The target was dynein light chain from Metakinetoplastina.

Target sequence: MAGTVAVVKESAMSRELQQDCIDCAAYALHELGLHEQTAIAQFIKRELDSKYGSRFHCIVGRSFGSYVGHDGQYFVYFLIGDCAFLIWRTVDTFEERVFYVPVDDLAIGRLQ

Starting nanobody sequence, numbered sequentially rather than by an antibody scheme: EVQLVESGGGTVQPGGSLRLSCEVSGTSSTILDMGWDRQAPGKQRELVATIRYNGDIEYADSVKGRFAISRDKDKNTVYLEMNNLKPEDTAVYYCDVWLYIRARGQLVDSWGQGTQVTVSS

Predicted structure:
């Protein structure tokens, strides 16, 4: 957690929730040493559901496309190293949002 | 394969005490959360107590002040001290763990077959 650098690409979250998401991802990567991207996503989802309520979702990867409906205050996209994290929450009602496809920083420029 | 062995259940009178234990064994795994659920006949399974990976402890409201959960990190064992037991505590108690199976690269929930706790006069 200390010394971890995250690059926030897009956020609609409060500063506090955004930091918790980053800290949770860093903990999974560095303290627990989880290597499988699905295990990292599972850890983050369970932690956020426990702390903030249910219906959080998480994608972890280097390159992925996504199009999701989310609670307007519960969306963040950030990078730690070569890992991208998309985290959002759904509620009983959804706001539809257009979401650009996240890219691996090492492959930036392949999506237009 | 991960195995969970619960023990310590039984029948006690109201106001009595029991101590449950659950030892986790099997393949090398990192255990994150350890805890206890219970299910009374005709009711849904409910959380009783859990110790999180970071040491935080959560209790169901119905057991706060009466039950105490603890963990022996060297033995991969979780304990539930149940004091001042009431008839409504009668249930099957399940050890519940959340763990990282390194060989599969997966986080999984696992639970035992359960141990019966009966509180009756």

All structures and effects of sequence changes were predicted by computation, not measured.

## Variant 1: Y100T

Binder Tyr100, in CDR3, rested against target Leu34. Y100T was predicted to make the nanobody bind worse, so the starting design remained the incumbent. No reliable pose emerged, but threonine may have been too short to replace the aromatic ring.

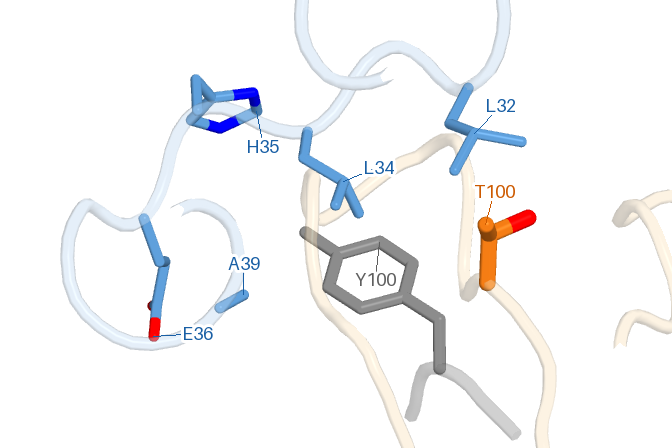
Y100T is shown with the old side chain in gray, the new one in orange and target residues, including Leu34 and His35, in blue. Throughout, dashed lines are the polar contacts of just the one model drawn; a bond that most other predictions lack is treated as absent in the text.

## Variant 2: D33E+W98I+D109E

Binder Asp33 lay near the like charge of target Glu47, Trp98 touched target Phe43 and Arg46, and Asp109 formed a salt bridge with that arginine. The predicted effect of D33E+W98I+D109E on binding was neutral, and the incumbent stayed.

The glutamates preserved both charge relationships, while Ile98 touched only Arg46. Binder Tyr100 gained a hydrogen bond to the backbone of target His35, and binder Tyr53 lost one to Glu47, so gains and losses may have balanced.

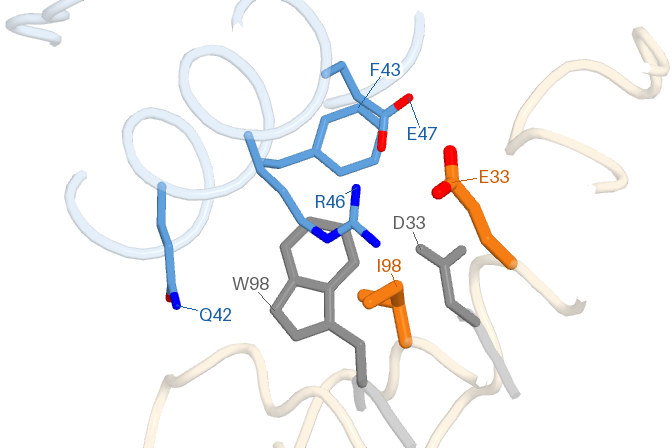
W98I and D33E are shown with target Phe43, Arg46 and Glu47.

## Variant 3: Y100F+L107R

Binder Tyr100 and Leu107 both touched target Leu34. Leu107 also met target Ala39, Gln42 and Phe43, with a backbone hydrogen bond to Gln42. With Y100F+L107R, the binder was expected to bind more weakly than the incumbent, which was retained.

The pose was uncertain. Arginine's charge may have suited this largely nonpolar patch poorly, although loss of the tyrosine hydroxyl could also have mattered.

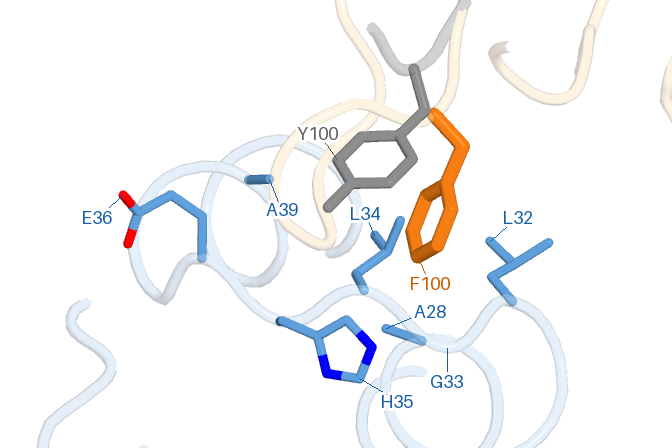
Y100F is superimposed on the earlier pose, near target Leu34 and His35.

## Variant 4: L107D

L107D placed a short acid where binder Leu107 had covered target Leu34, Ala39, Gln42 and Phe43. Predicted affinity roughly matched the incumbent's, and the change was not kept.

In a shifted pose, Asp107 hydrogen-bonded to Gln42 and formed a salt bridge with target Arg46. Binder Arg52 gained contacts with target Ser50 and Lys51, while binder Tyr53 lost its bond to target Glu47. The new interactions plausibly offset the lost packing.

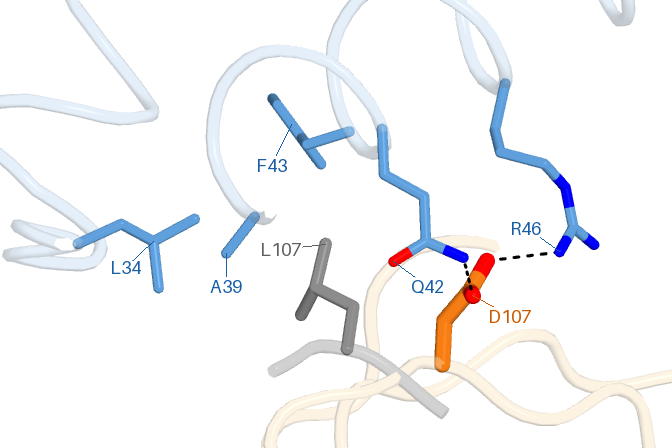
L107D is shown with target Gln42, Phe43 and Arg46.

## Variant 5: D33T+Y53N+L107F

Binder Tyr53, in CDR2, lay against target Tyr27, Phe43 and Glu47. Binder Asp33 also neighbored Glu47, and Leu107 covered the patch around target Ala39. When D33T+Y53N+L107F was introduced, predicted binding weakened, and the variant was dropped. It had no dependable pose. Losing the Tyr53 ring was a plausible cause, but was not tested alone.

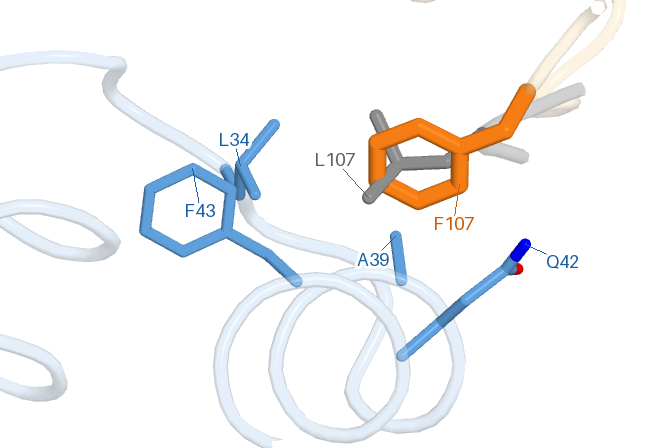
L107F is shown with target Leu34, Ala39, Gln42 and Phe43.

## Variant 6: Q106E

Binder Gln106, in CDR3, had no consistent contact with the target. Q106E was predicted to make little difference to binding and was not adopted. The glutamate also found no steady partner, which probably explained the result, although binder Tyr53 lost its hydrogen bond to target Glu47.

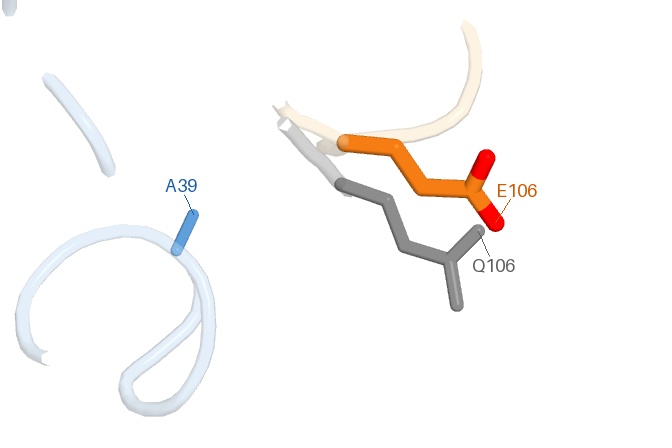
Q106E is shown with target Ala39.

## Variant 7: L32Y

Binder Leu32, in CDR1, touched target Phe43. L32Y was evaluated for its effect on binding, and the prediction was favorable, making this variant the incumbent.

Tyr32 reached target Tyr27 and Leu32 as well as Phe43. The pose shifted, and binder Arg52 settled against target Ser50 and Lys51, bonding to the Ser50 backbone. Broader packing apparently outweighed the lost hydrogen bond between binder Tyr53 and target Glu47.

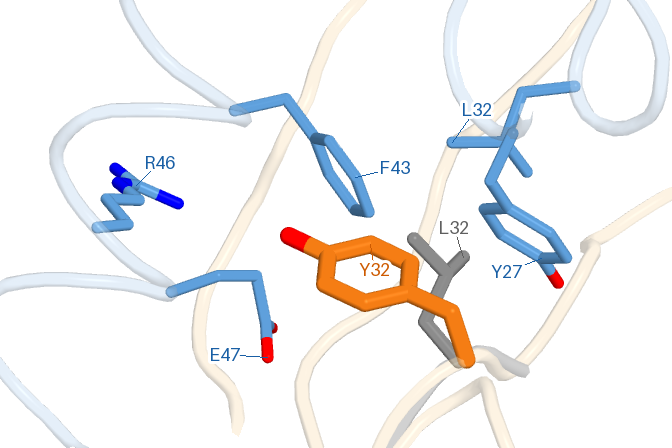
L32Y is shown near target Tyr27, Leu32 and Phe43, with the old binder superimposed on the new pose.

## Variant 8: R52K

Binder Arg52 formed a salt bridge with target Glu47, hydrogen-bonded to target Ser50 and lay along Ser50 and Lys51. With R52K, the binder was predicted to bind far more weakly than the incumbent, and the change was rejected.

No reliable pose was obtained. Lysine preserved the charge, suggesting that side-chain shape or hydrogen-bonding geometry mattered more here.

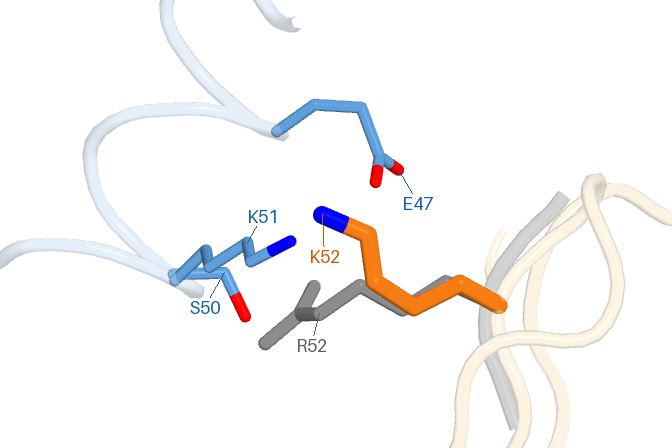
R52K is superimposed on the earlier pose, beside target Glu47, Ser50 and Lys51.

## Variant 9: R52L+D56T+E58N

Three CDR2 residues changed together. Arg52 had engaged target Glu47, Ser50 and Lys51, Asp56 had paired with Lys51, and Glu58 had grazed Ser50 and Lys51. Predicted affinity increased, and R52L+D56T+E58N was carried forward alongside L32Y.

Leu52 lay against Ser50 and Lys51, Thr56 touched Lys51, and Asn58 hydrogen-bonded to the Ser50 backbone. Binder Trp98 lost contact with target Arg46. A close fit of uncharged groups seemingly compensated for the salt bridges, although no single change could be credited.

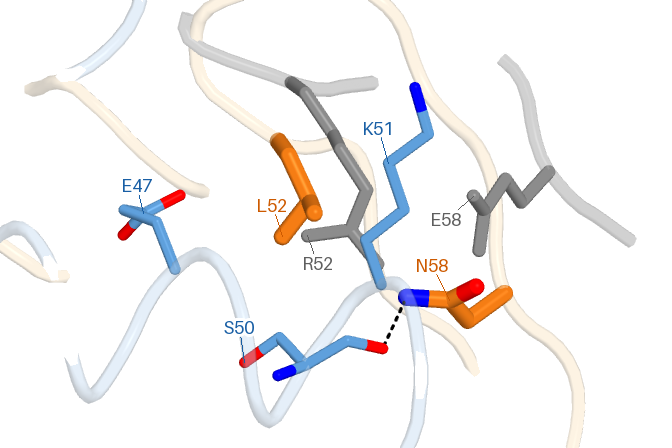
R52L and E58N are shown with target Glu47, Ser50 and Lys51.

## Variant 10: T30I+Y32L+L52R

Binder Thr30 touched target Leu32, Tyr32 met target Leu32, Phe43 and Glu47, and Leu52 covered target Ser50 and Lys51. When T30I+Y32L+L52R was introduced, modelled binding weakened greatly, and the incumbent stood.

The pose moved. Ile30 only brushed target Leu32, and Arg52 regained its Glu47 salt bridge. Binder Thr56 lost its packing on Lys51 and Asn58 its bond to Ser50, which may have outweighed the contacts recovered by binder Trp98.

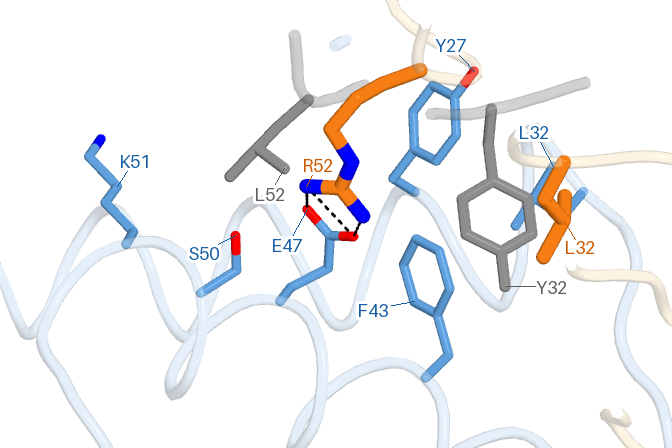
Y32L and L52R are shown with target Phe43, Glu47, Ser50 and Lys51.

## Variant 11: Y53M+N58Q

Binder Tyr53 contacted target Cys24, Tyr27, Phe43 and Glu47, while Asn58 bonded to the backbone of target Ser50. Y53M+N58Q was predicted to make binding far worse and was discarded. The pose was unresolved. Methionine may have replaced the flat ring poorly, or the longer glutamine may have misplaced its amide.

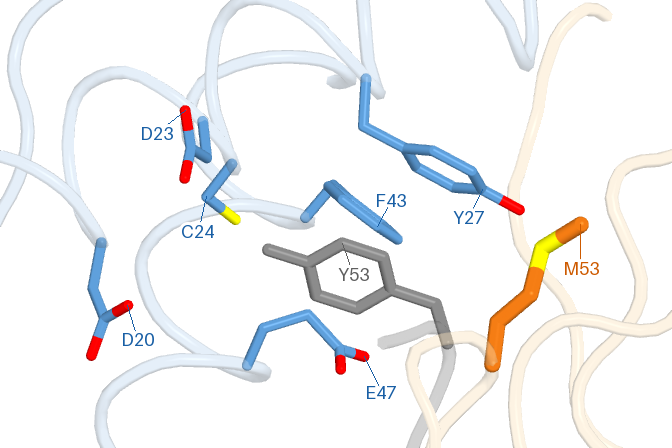
Y53M is superimposed on the earlier pose, among target Cys24, Tyr27, Phe43 and Glu47.

## Variant 12: I31P+A103S

Neither binder Ile31 in CDR1 nor Ala103 in CDR3 touched the target consistently. The computed effect of I31P+A103S on binding was strongly unfavorable, and neither change was kept. There was no trustworthy pose, and direct contacts did not explain the loss. Proline, which restricts the backbone, may have distorted CDR1.

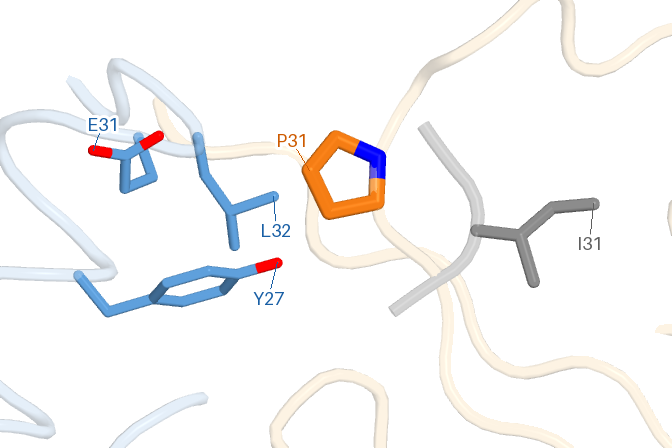
I31P is superimposed on the earlier pose, near target Tyr27, Glu31 and Leu32.

## Variant 13: Y32W+Y53I+N54Q

Binder Tyr32 and Tyr53 shared contacts with target Phe43 and Glu47, whereas Asn54 scarcely reached target Lys51. With Y32W+Y53I+N54Q, the binder was expected to bind far more weakly than the incumbent and was set aside. Its placement was uncertain, but bulky tryptophan or branched isoleucine could have disturbed the packing around Phe43.

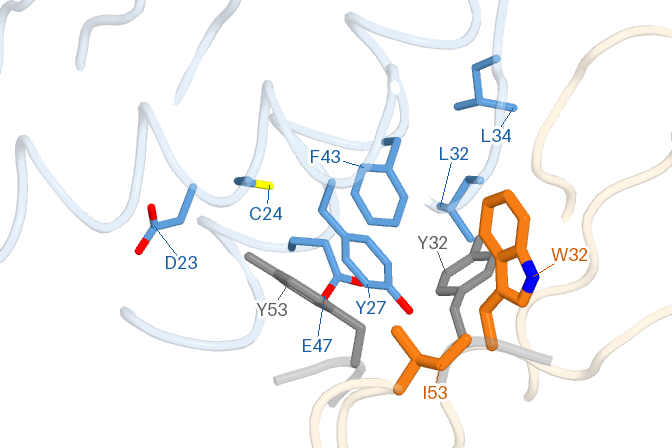
Y32W and Y53I are shown with target Tyr27, Leu32, Phe43 and Glu47.

## Variant 14: Y32M+D33Y+T56E

Binder Tyr32 touched target Leu32, Phe43 and Glu47, Asp33 sat near Glu47, and Thr56 leaned on target Lys51. Predicted affinity fell sharply with Y32M+D33Y+T56E, leaving the incumbent in place.

Met32 kept the nonpolar partners, Tyr33 only skimmed the target, and Glu56 formed a salt bridge with Lys51. The pose shifted, separating binder Thr30 from target Leu32 and binder Leu107 from target Leu34. Better charge pairing apparently could not compensate for the altered fit.

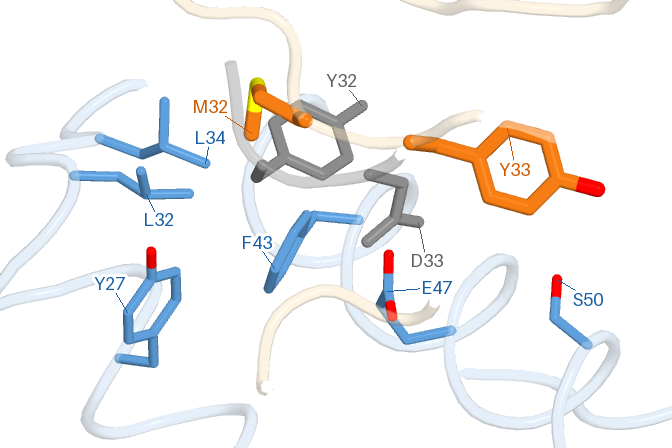
Y32M and D33Y are shown with target Leu32, Phe43, Glu47 and Ser50.

## Variant 15: Y32I+L107F

Binder Tyr32 contacted target Leu32, Phe43 and Glu47, while Leu107 covered target Leu34, Ala39, Gln42 and Phe43. When Y32I+L107F was introduced, predicted binding improved, and this variant became the incumbent.

Ile32 touched only Phe43, Phe107 retained the leucine's partners, and binder Trp98 gained packing against target Phe43, Arg46 and Glu47. Redistributing bulk between the loops may have seated the tryptophan better, although neither change was tested alone.

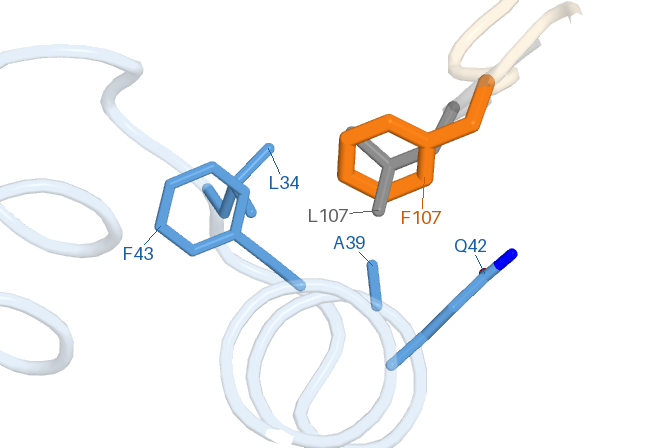
L107F is shown against target Leu34, Ala39, Gln42 and Phe43.

## Variant 16: I32V+D33K+W98Y

Binder Ile32 touched target Phe43, Asp33 neighbored target Glu47, and Trp98 spanned target Phe43, Arg46 and Glu47. I32V+D33K+W98Y was predicted to make the nanobody bind far worse and was rejected.

Val32 still met Phe43. Lys33 paired with Glu47 and bonded to target Ser50, but approached the positive Arg46. Tyr98 bonded to target Gln42 yet packed only against Arg46, and binder Thr56 left target Lys51. Reduced packing and new repulsion may both have contributed.

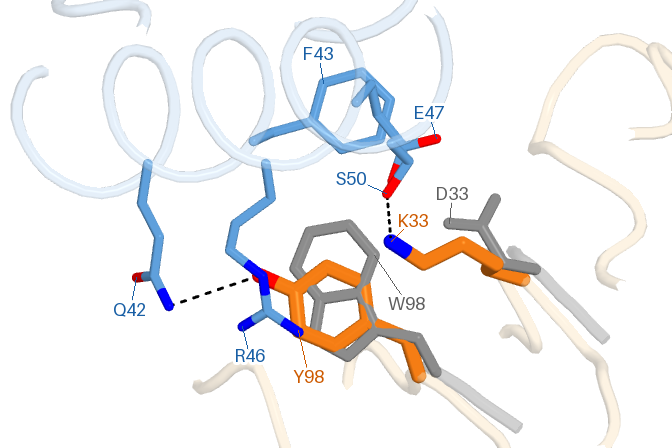
W98Y and D33K are shown with target Gln42, Phe43, Arg46 and Glu47.

## Variant 17: L52V+F107L

Binder Leu52 rested on target Ser50 and Lys51, and Phe107 on target Leu34, Ala39, Gln42 and Phe43. The binding prediction for L52V+F107L was strongly unfavorable, so the incumbent remained.

Val52 merely grazed target Glu47 and Ser50, and Leu107 missed Leu34. Binder Tyr53 and Asn58 lost their hydrogen bonds to the target backbone. The smaller side chains probably left the interface underfilled.

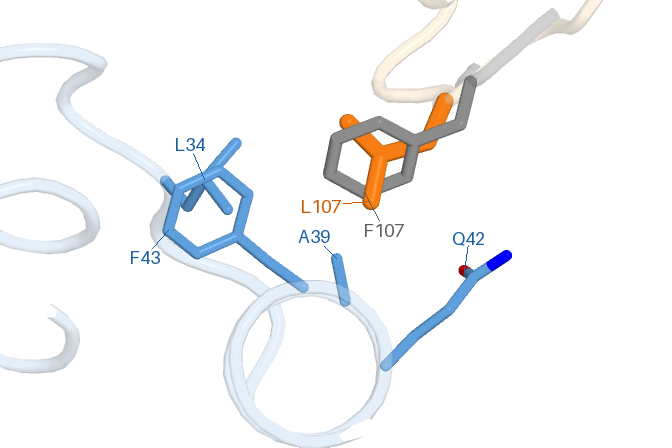
F107L is shown with target Leu34, Ala39, Gln42 and Phe43.

## Variant 18: L52S+F107W+D109G

Binder Leu52 covered target Ser50 and Lys51, Phe107 occupied the patch around target Ala39, and Asp109 paired with target Arg46. With L52S+F107W+D109G, the binder was predicted to bind far more weakly than the incumbent and was dropped. Without a reliable pose, lost packing, crowding by tryptophan and the missing salt bridge all remained possible causes.

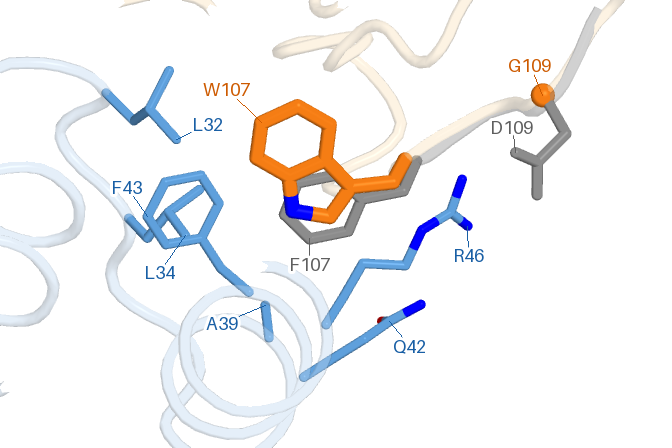
F107W and D109G are superimposed on the earlier pose, near target Leu34, Phe43 and Arg46.

## What the predictions favored

The best design was variant 15, which differed from the start by L32I+R52L+D56T+E58N+L107F. Its predicted binding was far better than that of the starting design, and its interface was modelled with moderate confidence.

Final sequence: EVQLVESGGGTVQPGGSLRLSCEVSGTSSTIIDMGWDRQAPGKQRELVATILYNGTINYADSVKGRFAISRDKDKNTVYLEMNNLKPEDTAVYYCDVWLYIRARGQFVDSWGQGTQVTVSS

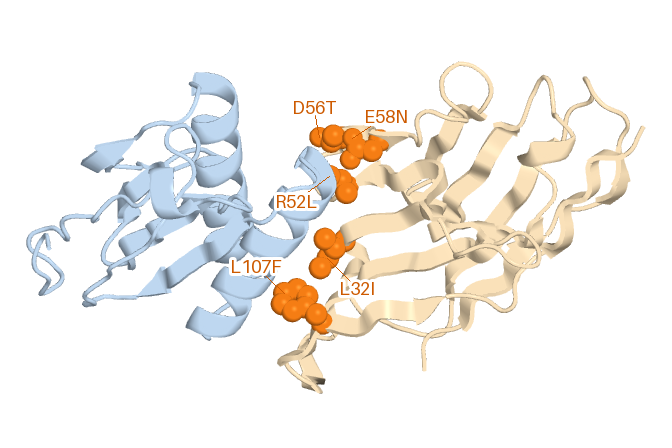
The final complex is shown with the target in pale blue, the binder in pale orange and side chains that differ from the start as orange spheres.

The predictions favored a nonpolar, largely aromatic cluster around target Phe43, supplied by binder Ile32, Tyr53, Trp98 and Phe107. Tyr53 also hydrogen-bonded to the backbone of target Cys24, and every variant replacing it fared worse, though always with other changes present. Around this core, binder Tyr100 covered target Leu34, binder Thr30 and Arg102 engaged target Leu32, and an acid at binder position 109 paired with target Arg46.

At target Ser50 and Lys51, the preferred binder combination was uncharged: leucine at 52 and threonine at 56 for packing, and asparagine at 58 for a hydrogen bond to the backbone.

The predictions argued against threonine at binder position 100 and lysine at 52 and, less directly, against small residues at 52 and proline at 31. Variants that added salt bridges while sacrificing packing brought no gain, whereas the best design tolerated binder Asp33 beside target Glu47. Overall, the predictions favored close packing over additional charge pairs.